Biochemist: Our target is a HicB family antitoxin of a type II toxin-antitoxin system, from Gammaproteobacteria. Everything said here about structure or binding is a computed prediction; nothing has been measured. The binder is an antibody Fv, numbered sequentially along each chain.
Target: MYFSVGIETPNDDTEAYSLVVPALCIGSYRCYSAADTENDIAAMATEAIQLMLETMKEDGFPVAELRDSGKLTYRQLADYQDCDNWLLLHVDVSAFMN
Starting binder: VH: QVQLVQSGAEVKKPGSSVKVSCKASGGSINESLVSWVRQAPGQGLEWMGWIVPSSDIANYAQKFQGRVIITADESSNTAYMELNSLKSEDTAVYYCAKVMEPTEAGDTYSSGLPLAIWGQGTMVTVSS VL: DIVLTQTPLSLPVSLGDQASISCRSSQSLKDLNGNNQLHWYLQKPGQSPKLLIYKASNRASGVPDRFSGSGSGTDFTLKISRVEAEDLGVYFCSQDLDDDNITFGAGTKLELK

Here is the predicted structure of the unmutated complex.
């Protein structure tokens, strides 16, 4: 599944990149992460996505019905206006189906 | 393995529209990213846009914005590219292509859009 | 737009030669993951393009090890250690650093002398 990952760049090198996955911020679920460097962003986002999907599966949430609305939609929402960059990330979700 | 089979060659008049189909077999396109690329005779490759059918996400190259519509039908496992207001310069072979899956590289995730599986191409000729 | 400049545009070879093709980008292709988002395709006459190398240096499935990719940032190279007849055709580099601004190089034709 493709996920849009919103990225907030730190103000200085003592702060981490803030990451959000809007497709997994539904109902009571919230999917946030952080990365110390640019090179860690995809790995940290993937780990957060996988942990959230595992939780959703254990809760009986229908993971197969998840949809990502794309960065052009999310950029217009107040919750994501602090994101200054977006990553389109392809994650294998086959283990979380069924 | 997923295969992409495109609709047949078309001859169109200037000002008309064309809709090219791209049917997947051996797997679903719903979780895939399907890209459309064209090649004018004797020319290079030009990206037009892509779609993720399961998420209704579509992006278009700025050159084609307002003339191209990329859609998908989950029930028929088919992506479509429609190009409107055809000109003679639109004479080309139109390809659909699927982005490489992360599992094909032995990974659980990937970024980037390398096009691993290509359709056979659809020749569209625009002449008066 | 990111411009990819391929050199040479035509590369005449004999079978068994080593071949080297360059792709230069107008800006760095290193993404937020540290990956170089540059890919190489081969288009044989009358065929669809085929992915050879992804992310600068990774061979796609079924691609012989005589093909290798290298480079980082703005300068990239595709090498063929021993050209075979099946390697003849047009080689394209492509970048997808941004998912909404994908571009291709003009191509390099690998042909017999």
């Amino acid at each position: 599944m493709y996920f849009s990952v919103g990225i907030e760049t730190p103000n200085d090198d003592t702060e981490a990149y803030s990451l959000v996955v809007p497709a997994l911020c539904i109902g009571s679920y919230r999917c946030y992460s952080a990365a110390d460097t640019e090179n860690d962003i995809a790995a940290m986002a993937t780990e957060a996505i996988q942990l959230m999907l595992e939780t959703m599966k254990e809760d009986g949430f229908p993971v197969a019905e998840l949809r990502d609305s794309g960065k052009l939609t999310y950029r217009q929402l107040a919750d994501y206006q602090d994101c200054d960059n977006w990553l389109l990330l392809h994650v294998d979700v086959s283990a979380f189906m069924n | 393995q997923v295969q992409l089979v495109q609709s047949g060659a078309e001859v169109k008049k200037p000002g008309s529209s064309v809709k090219v189909s791209c049917k997947a077999s051996g797997g679903s396109i719903n979780e895939s990213l399907v890209s459309w690329v064209r090649q004018a005779p004797g020319q290079g490759l030009e990206w037009m846009g892509w779609i993720v059918p399961s998420s209704d996400i579509a992006n278009y190259a700025q050159k084609f914005q307002g003339r191209v519509i990329i859609t998908a039908d989950e029930s028929s496992n088919t992506a479509y590219m429609e190009l409107n207001s055809l000109k003679s310069e639109d004479t080309a072979v139109y390809y659909c292509a699927k982005v490489m899956e992360p599992t094909e590289a032995g990974d659980t995730y990937s970024s980037g859009l390398p096009l691993a599986i290509w359709g056979q191409g659809t020749m569209v000729t625009v002449s008066s | 737009d990111i411009v990819l400049t391929q050199t040479p545009l035509s590369l005449p070879v004999s079978l068994g030669d080593q071949a080297s093709i360059s792709c230069r980008s107008s800006q760095s292709l290193k993404d937020l993951n540290g990956n170089n988002q540059l890919h190489w395709y081969l288009q044989k006459p009358g065929q669809s393009p085929k992915l050879l190398i992804y992310k600068a240096s990774n061979r796609a499935s079924g691609v012989p090890d005589r093909f290798s990719g290298s480079g980082s940032g703005t300068d990239f190279t595709l090498k063929i250690s021993r050209v075979e007849a099946e390697d003849l055709g047009v080689y394209f580099c492509s970048q997808d650093l941004d998912d909404d601004n994908i571009t291709f190089g003009a191509g390099t034709k690998l042909e017999l002398k």
How does the starting design sit?

Structural biologist: In the model, VL covers one end of the target's helix. L32 and N33 in CDR-L1 meet E38, N39 and A42, while D99 and D100 in CDR-L3 form salt bridges with K71. VH covers the rest. CDR-H1 and CDR-H2 lie over Y2, L88 and the loop from R67 to G70. CDR-H3 runs beside the strand residues H90 and V91 and on to D92, with Y109 resting on A42, A43 and T46. This is the first incumbent.

Biochemist: Take VH S111F + VL N33D. Would this mutant hurt the binder's grip on the target?

Structural biologist: Yes, it is predicted to weaken binding, so the incumbent stays. S111, in CDR-H3, only grazes the target's L87 and L88. N33 does more: its side chain hydrogen-bonds to the backbone of A42 and rests on that residue. The mutations bring in a large ring and a negative charge, but the model yields no pose reliable enough to show where either goes. The contacts therefore can't explain the loss or divide the blame.

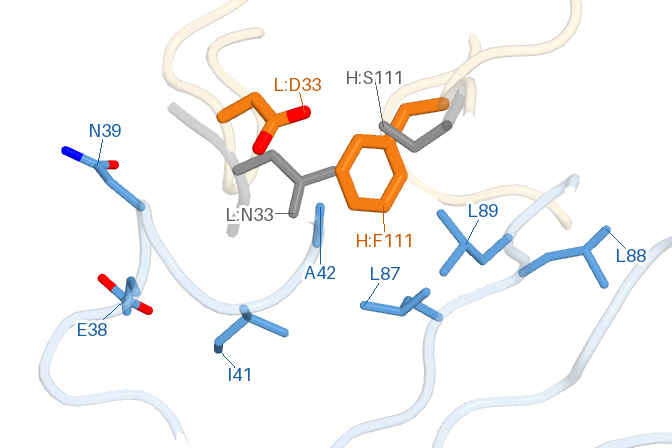
VL N33D and VH S111F, with old side chains in gray, new ones in orange and target residues, including A42, L87 and L88, in blue. Each close-up shows one of several predicted models, with close polar atoms joined by dashes; the description keeps to bonds found in a majority of the models.

Biochemist: True or false: VH E31M + T108N makes a weaker binder of the target.

Structural biologist: True, it is predicted to be weaker, and the incumbent stands. E31, in CDR-H1, sits against the target's M1. T108, in CDR-H3, pairs with D92 backbone to backbone, so its side chain isn't what makes that bond. Again the mutant's placement is too uncertain to read, and we can't tell which mutation matters more.

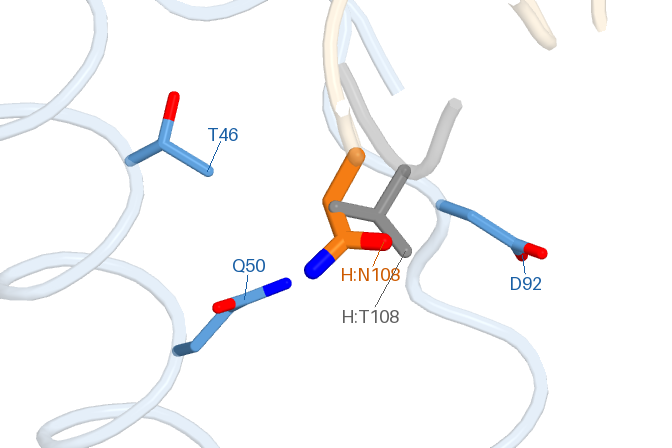
VH T108N beside target residues T46, Q50 and D92.

Biochemist: If VH I57M + VL L32F were the only difference from the incumbent, would binding remain the same?

Structural biologist: No, it is predicted to increase by a large margin, and this mutant becomes the incumbent. In CDR-H2, I57 touches D68 and G70; M57 also reaches S69 and L88. In CDR-L1, L32 rests on E38 and N85; F32 spreads over I7, E38, I41, N85 and L87. Some bonds disappear, including F32's backbone pairing with N39 and E101's hydrogen bond to H90. My inference is that broader nonpolar contact outweighs them, but the two mutations came together and share the credit.

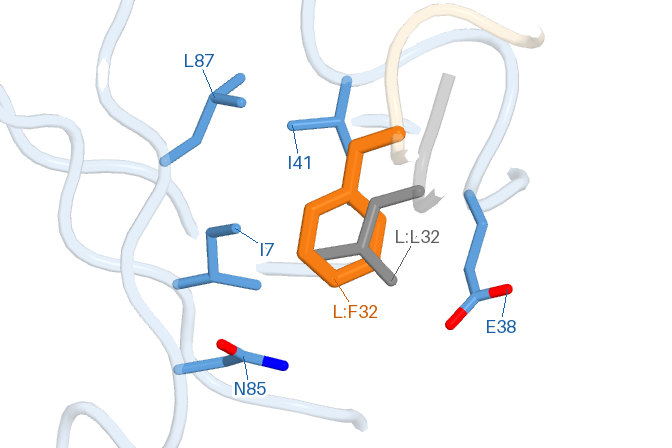
VL L32F beside target residues I7, E38, I41, N85 and L87.

Biochemist: Next is VL N33F, alone. Say whether it raises binding.

Structural biologist: It doesn't; the prediction is that it lowers it, so the incumbent holds. N33 already rests on A42, having lost its hydrogen bond there in the previous change. F33 keeps A42 and adds L89, yet Y109 of VH comes away from A42 and F32 from N85. The larger ring may be crowding its neighbors, an inference that fits those shifts. With no partner mutation, the loss belongs to N33F.

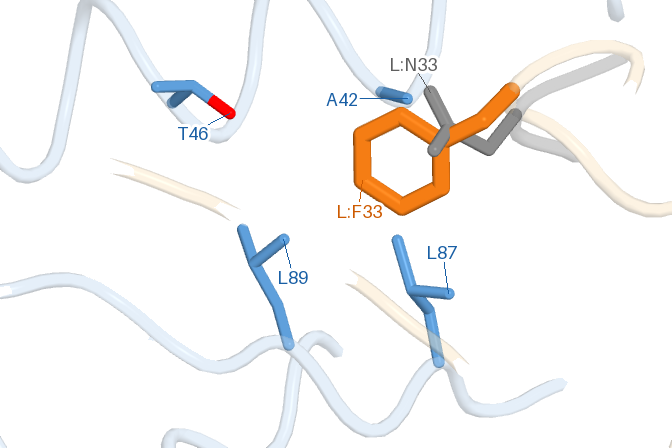
VL N33F beside target residues A42, T46, L87 and L89.

Biochemist: Does the VH T108P mutant bind the target less well than the incumbent?

Structural biologist: Yes, less well, by prediction, and the incumbent stays. T108's backbone pairing with D92 is gone, and P108 has only a glancing contact with H90. Nearby, T103 also loses D92. A likely reason is that proline's backbone can't hydrogen-bond as freely as threonine's. This is a single mutation, so the effect is its own.

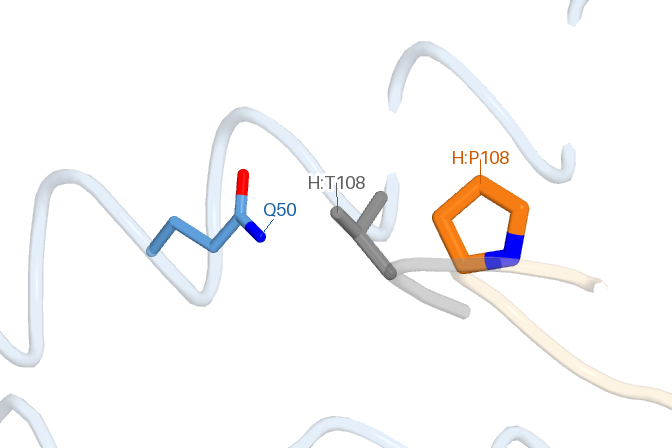
VH T108P, with target residue Q50 drawn nearby.

Biochemist: True or false: compared with the incumbent, VH S111D + VL F32W changes binding to the target very little.

Structural biologist: False; binding is predicted to deteriorate, and the incumbent remains. W32 keeps all five of F32's packing partners, I7, E38, I41, N85 and L87, and gains a backbone bond with N39. At VH 111, serine's light touch on L87 and L88 shrinks to L88 alone. A charged aspartate probably suits those leucines poorly, but the pair was never separated, so tryptophan isn't cleared.

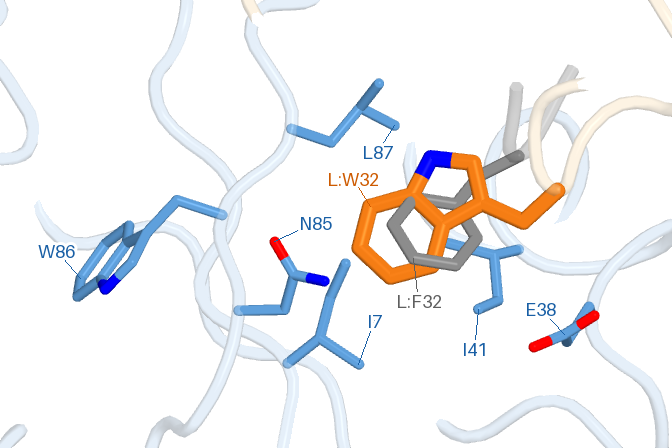
VL F32W beside target residues I7, E38, I41, N85, W86 and L87.

Biochemist: Now VH S55D + S111V. Would this mutant hurt the binder's grip?

Structural biologist: No, it is predicted to improve it, and it becomes the incumbent. S55, in CDR-H2, makes only light contact with R67 and D68; D55 forms a salt bridge with R67. In CDR-H3, V111 settles on L87, which serine merely brushed. Both changes make chemical sense, opposite charges in one place and nonpolar surfaces in the other, but how much each contributes is unknown.

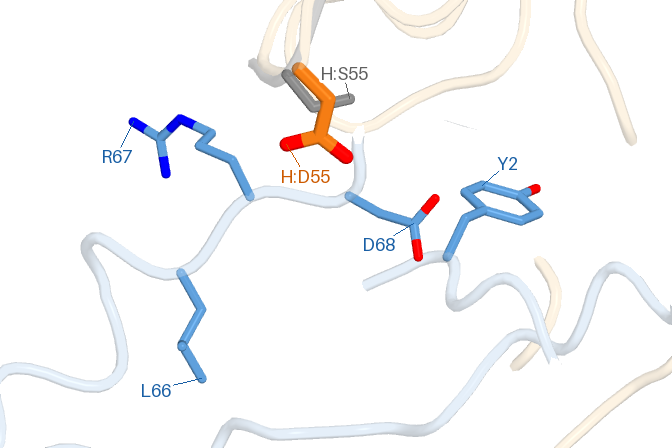
VH S55D beside target residues Y2, L66, R67 and D68.

Biochemist: True or false: VH L113I + VL N33L makes a weaker binder.

Structural biologist: True, and the predicted loss is large; the incumbent stays. L113, late in CDR-H3, lightly touches Y2 and L88, and I113 keeps no lasting contact with the target. In CDR-L1, L33 still rests on A42, as asparagine did. Elsewhere, D55 gives up its salt bridge with R67 and bonds to the backbone of D68 instead, and F32 loses a backbone bond with A42. These changes don't clearly account for so large a drop.

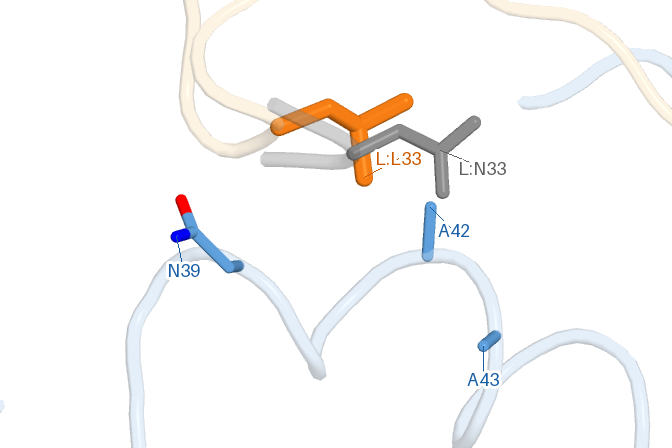
VL N33L beside target residues N39, A42 and A43.

Biochemist: If VH T103K + VL G34L were the only difference from the incumbent, would binding remain the same?

Structural biologist: Yes, it is predicted to stay about the same, and the mutant isn't carried forward. T103, in CDR-H3, rests on D92; K103 loses that contact despite its opposite charge. G34, in CDR-L1, barely meets N39, while L34 packs there. D55 again trades R67 for D68, and E101 regains its hydrogen bond to H90. Perhaps these gains and losses cancel, though the contacts can't prove it.

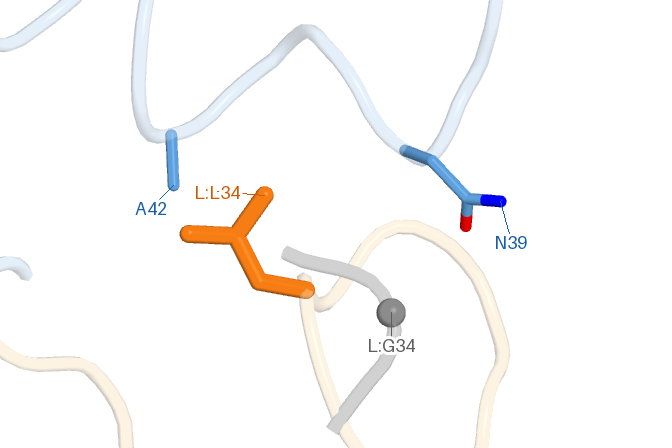
VL G34L beside target residues N39 and A42.

Biochemist: Take VH E31D + Y109S. Say whether it raises binding.

Structural biologist: It doesn't; it is predicted to lower it greatly, so the incumbent stands. E31 by now only skims Y2, and D31 loses even that. Y109, in CDR-H3, covers A42, A43, T46, L89 and V91. S109 keeps just T46, plus a backbone bond with H90. Serine is probably too small to fill the space of tyrosine's ring, though E31D was present too.

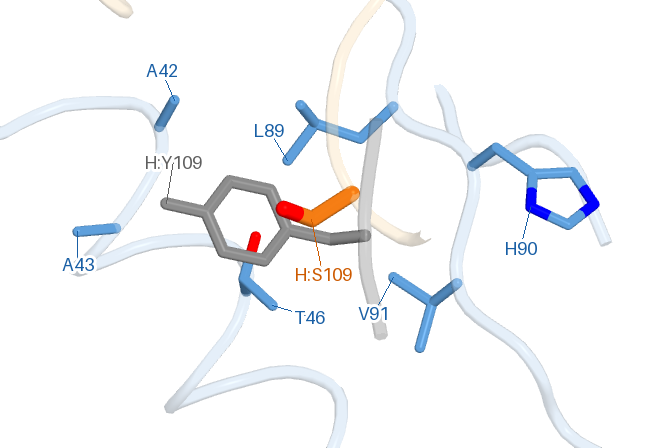
VH Y109S beside target residues A42, A43, T46, L89, H90 and V91.

Biochemist: Does the VH T108N + Y109N mutant bind less well than the incumbent?

Structural biologist: Yes, less well, by prediction, and the incumbent is unchanged. T108 loses its backbone pairing with D92, and N109 holds on to none of the five residues tyrosine covers. Asparagine is smaller and more polar than tyrosine, which plausibly leaves that largely nonpolar patch uncovered. The share due to each mutation can't be known.

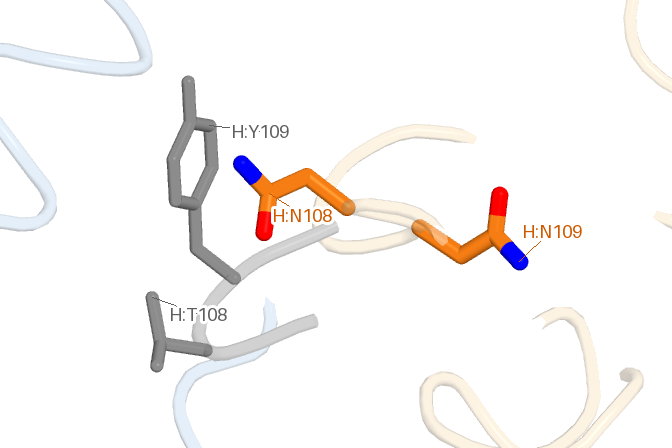
VH Y109N and T108N, with the old binder laid onto the new pose and no target residue close enough to be drawn.

Biochemist: True or false: VH D55A + T108A changes binding very little.

Structural biologist: False; it is predicted to deteriorate, and the incumbent stays. A55 only skims R67 and D68, where aspartate has its salt bridge with R67. A108 loses the backbone pairing with D92. In VL, N33 lets go of A42 and F32 of N85. Alanine has no charge to offer R67, a plausible part of the cause, but the change at 108 may matter as much.

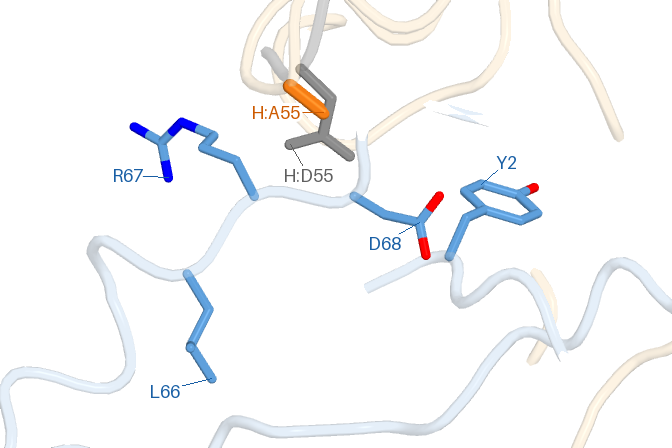
VH D55A beside target residues Y2, L66, R67 and D68.

Biochemist: Next is VH E31I, alone. Would this mutant hurt the grip?

Structural biologist: No, it is predicted to improve it, and it becomes the incumbent. The contacts offer no clear reason. E31 barely meets Y2, and I31 has no steady partner on the target at all. Around it, E101 regains its hydrogen bond to H90 and D55 leans on D68, but D55's salt bridge with R67 goes, as do M57's contact with D68 and Y109's with L89. As a single mutation, E31I does own the gain.

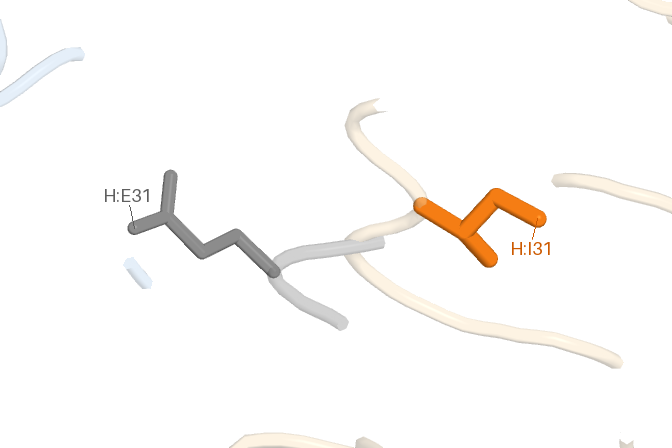
VH E31I, with the old binder laid onto the new pose and no target residue close enough to be drawn.

Biochemist: True or false: VH V52E + VL N33V makes a weaker binder.

Structural biologist: True, with a large predicted loss, so the incumbent stays. V52, in CDR-H2, rests on Y2. E52 still does, and its side chain adds a hydrogen bond to Y2's backbone. V33 meets A42 only lightly, and S54's backbone bond to R67 is lost. A charge placed in this mostly nonpolar spot may cost more than the new bond returns, but N33V could be responsible too.

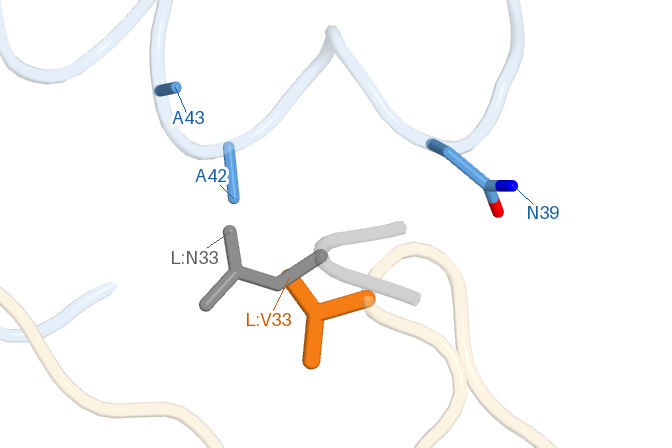
VL N33V beside target residues N39, A42 and A43.

Biochemist: If VH S32N + L33V were the only difference from the incumbent, would binding remain the same?

Structural biologist: No, it is predicted to decrease greatly, and the incumbent remains. Both residues are in CDR-H1. S32 lightly touches Y2 and H90; N32 keeps only Y2. V33 still packs against Y2, as leucine did, though with a smaller side chain, which may fill the space less well. E101 loses its bond to H90 and Y109 its contact with V91. The mutations can't be told apart.

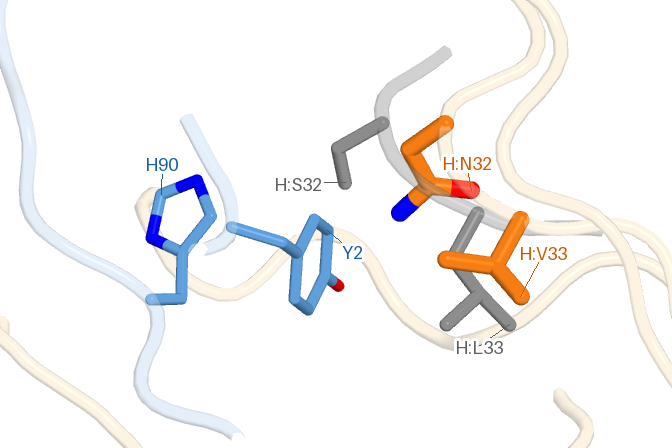
VH L33V and S32N beside target residues Y2 and H90.

Biochemist: And VH T108L + VL N33H: say whether it raises binding.

Structural biologist: It doesn't; the prediction is a large drop, and the incumbent stands. T108 now hydrogen-bonds to Q50 as well as pairing with D92's backbone. L108 loses both and merely brushes its surroundings. H33 has only light contact with N39 and A42. Leucine's side chain can't hydrogen-bond, which probably explains the loss of Q50, but N33H shares the blame.

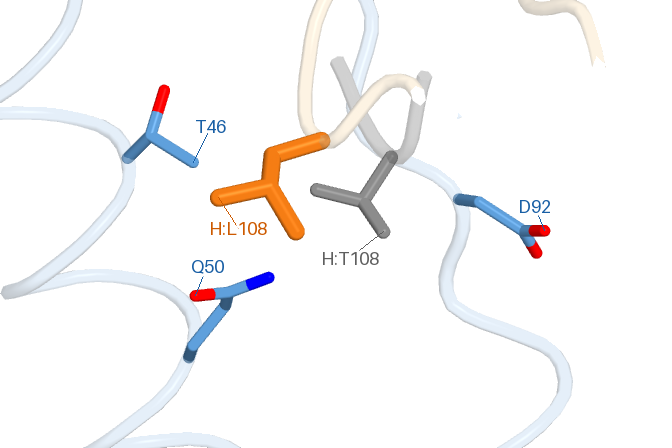
VH T108L beside target residues T46, Q50 and D92.

Biochemist: Which design finishes as the best?

Structural biologist: The E31I mutant, which carries VH E31I, S55D, I57M and S111V with VL L32F. It is predicted to bind far better than the starting design.
Final binder: VH: QVQLVQSGAEVKKPGSSVKVSCKASGGSINISLVSWVRQAPGQGLEWMGWIVPSDDMANYAQKFQGRVIITADESSNTAYMELNSLKSEDTAVYYCAKVMEPTEAGDTYSVGLPLAIWGQGTMVTVSS VL: DIVLTQTPLSLPVSLGDQASISCRSSQSLKDFNGNNQLHWYLQKPGQSPKLLIYKASNRASGVPDRFSGSGSGTDFTLKISRVEAEDLGVYFCSQDLDDDNITFGAGTKLELK

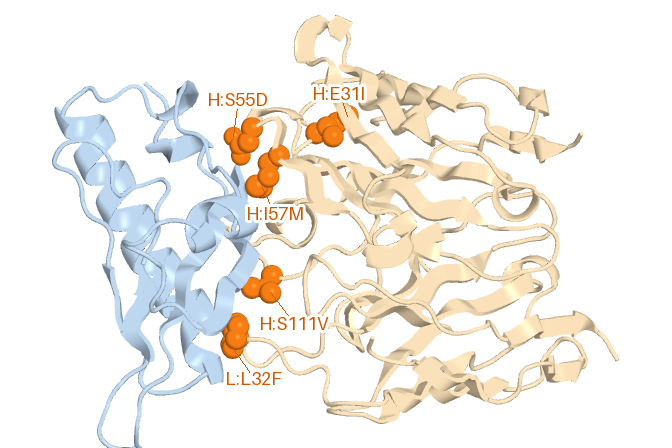
The whole final complex, with the target in pale blue, the binder in pale orange and the side chains that differ from the start as orange spheres.

Biochemist: So what does this target want from a binder?

Structural biologist: The predictions favor an aromatic residue at VL 32, over I7, I41 and L87, and asparagine at VL 33. Every replacement there came in a weaker mutant, though only N33F was tested alone.

In CDR-H3, they favor keeping Y109, whose ring covers A42, T46 and V91, and T108, which bonds with D92 and Q50. Avoid proline at 108; asparagine, alanine and leucine also lost there, each with a partner. A modest nonpolar side chain at 111 suits L87, whereas phenylalanine and aspartate appeared only in weaker pairs.

In CDR-H2, a negative charge at 55 suits the area around R67, even though the final model shows packing there, not a salt bridge. Methionine at 57 reaches S69 and G70. Nonpolar residues at 33, 52 and 113 face Y2, and changing them always accompanied a large loss. At 31, isoleucine is favored for reasons the contacts don't reveal. VL D99 and D100 were never varied, but their salt bridges with K71 are a sensible thing to keep.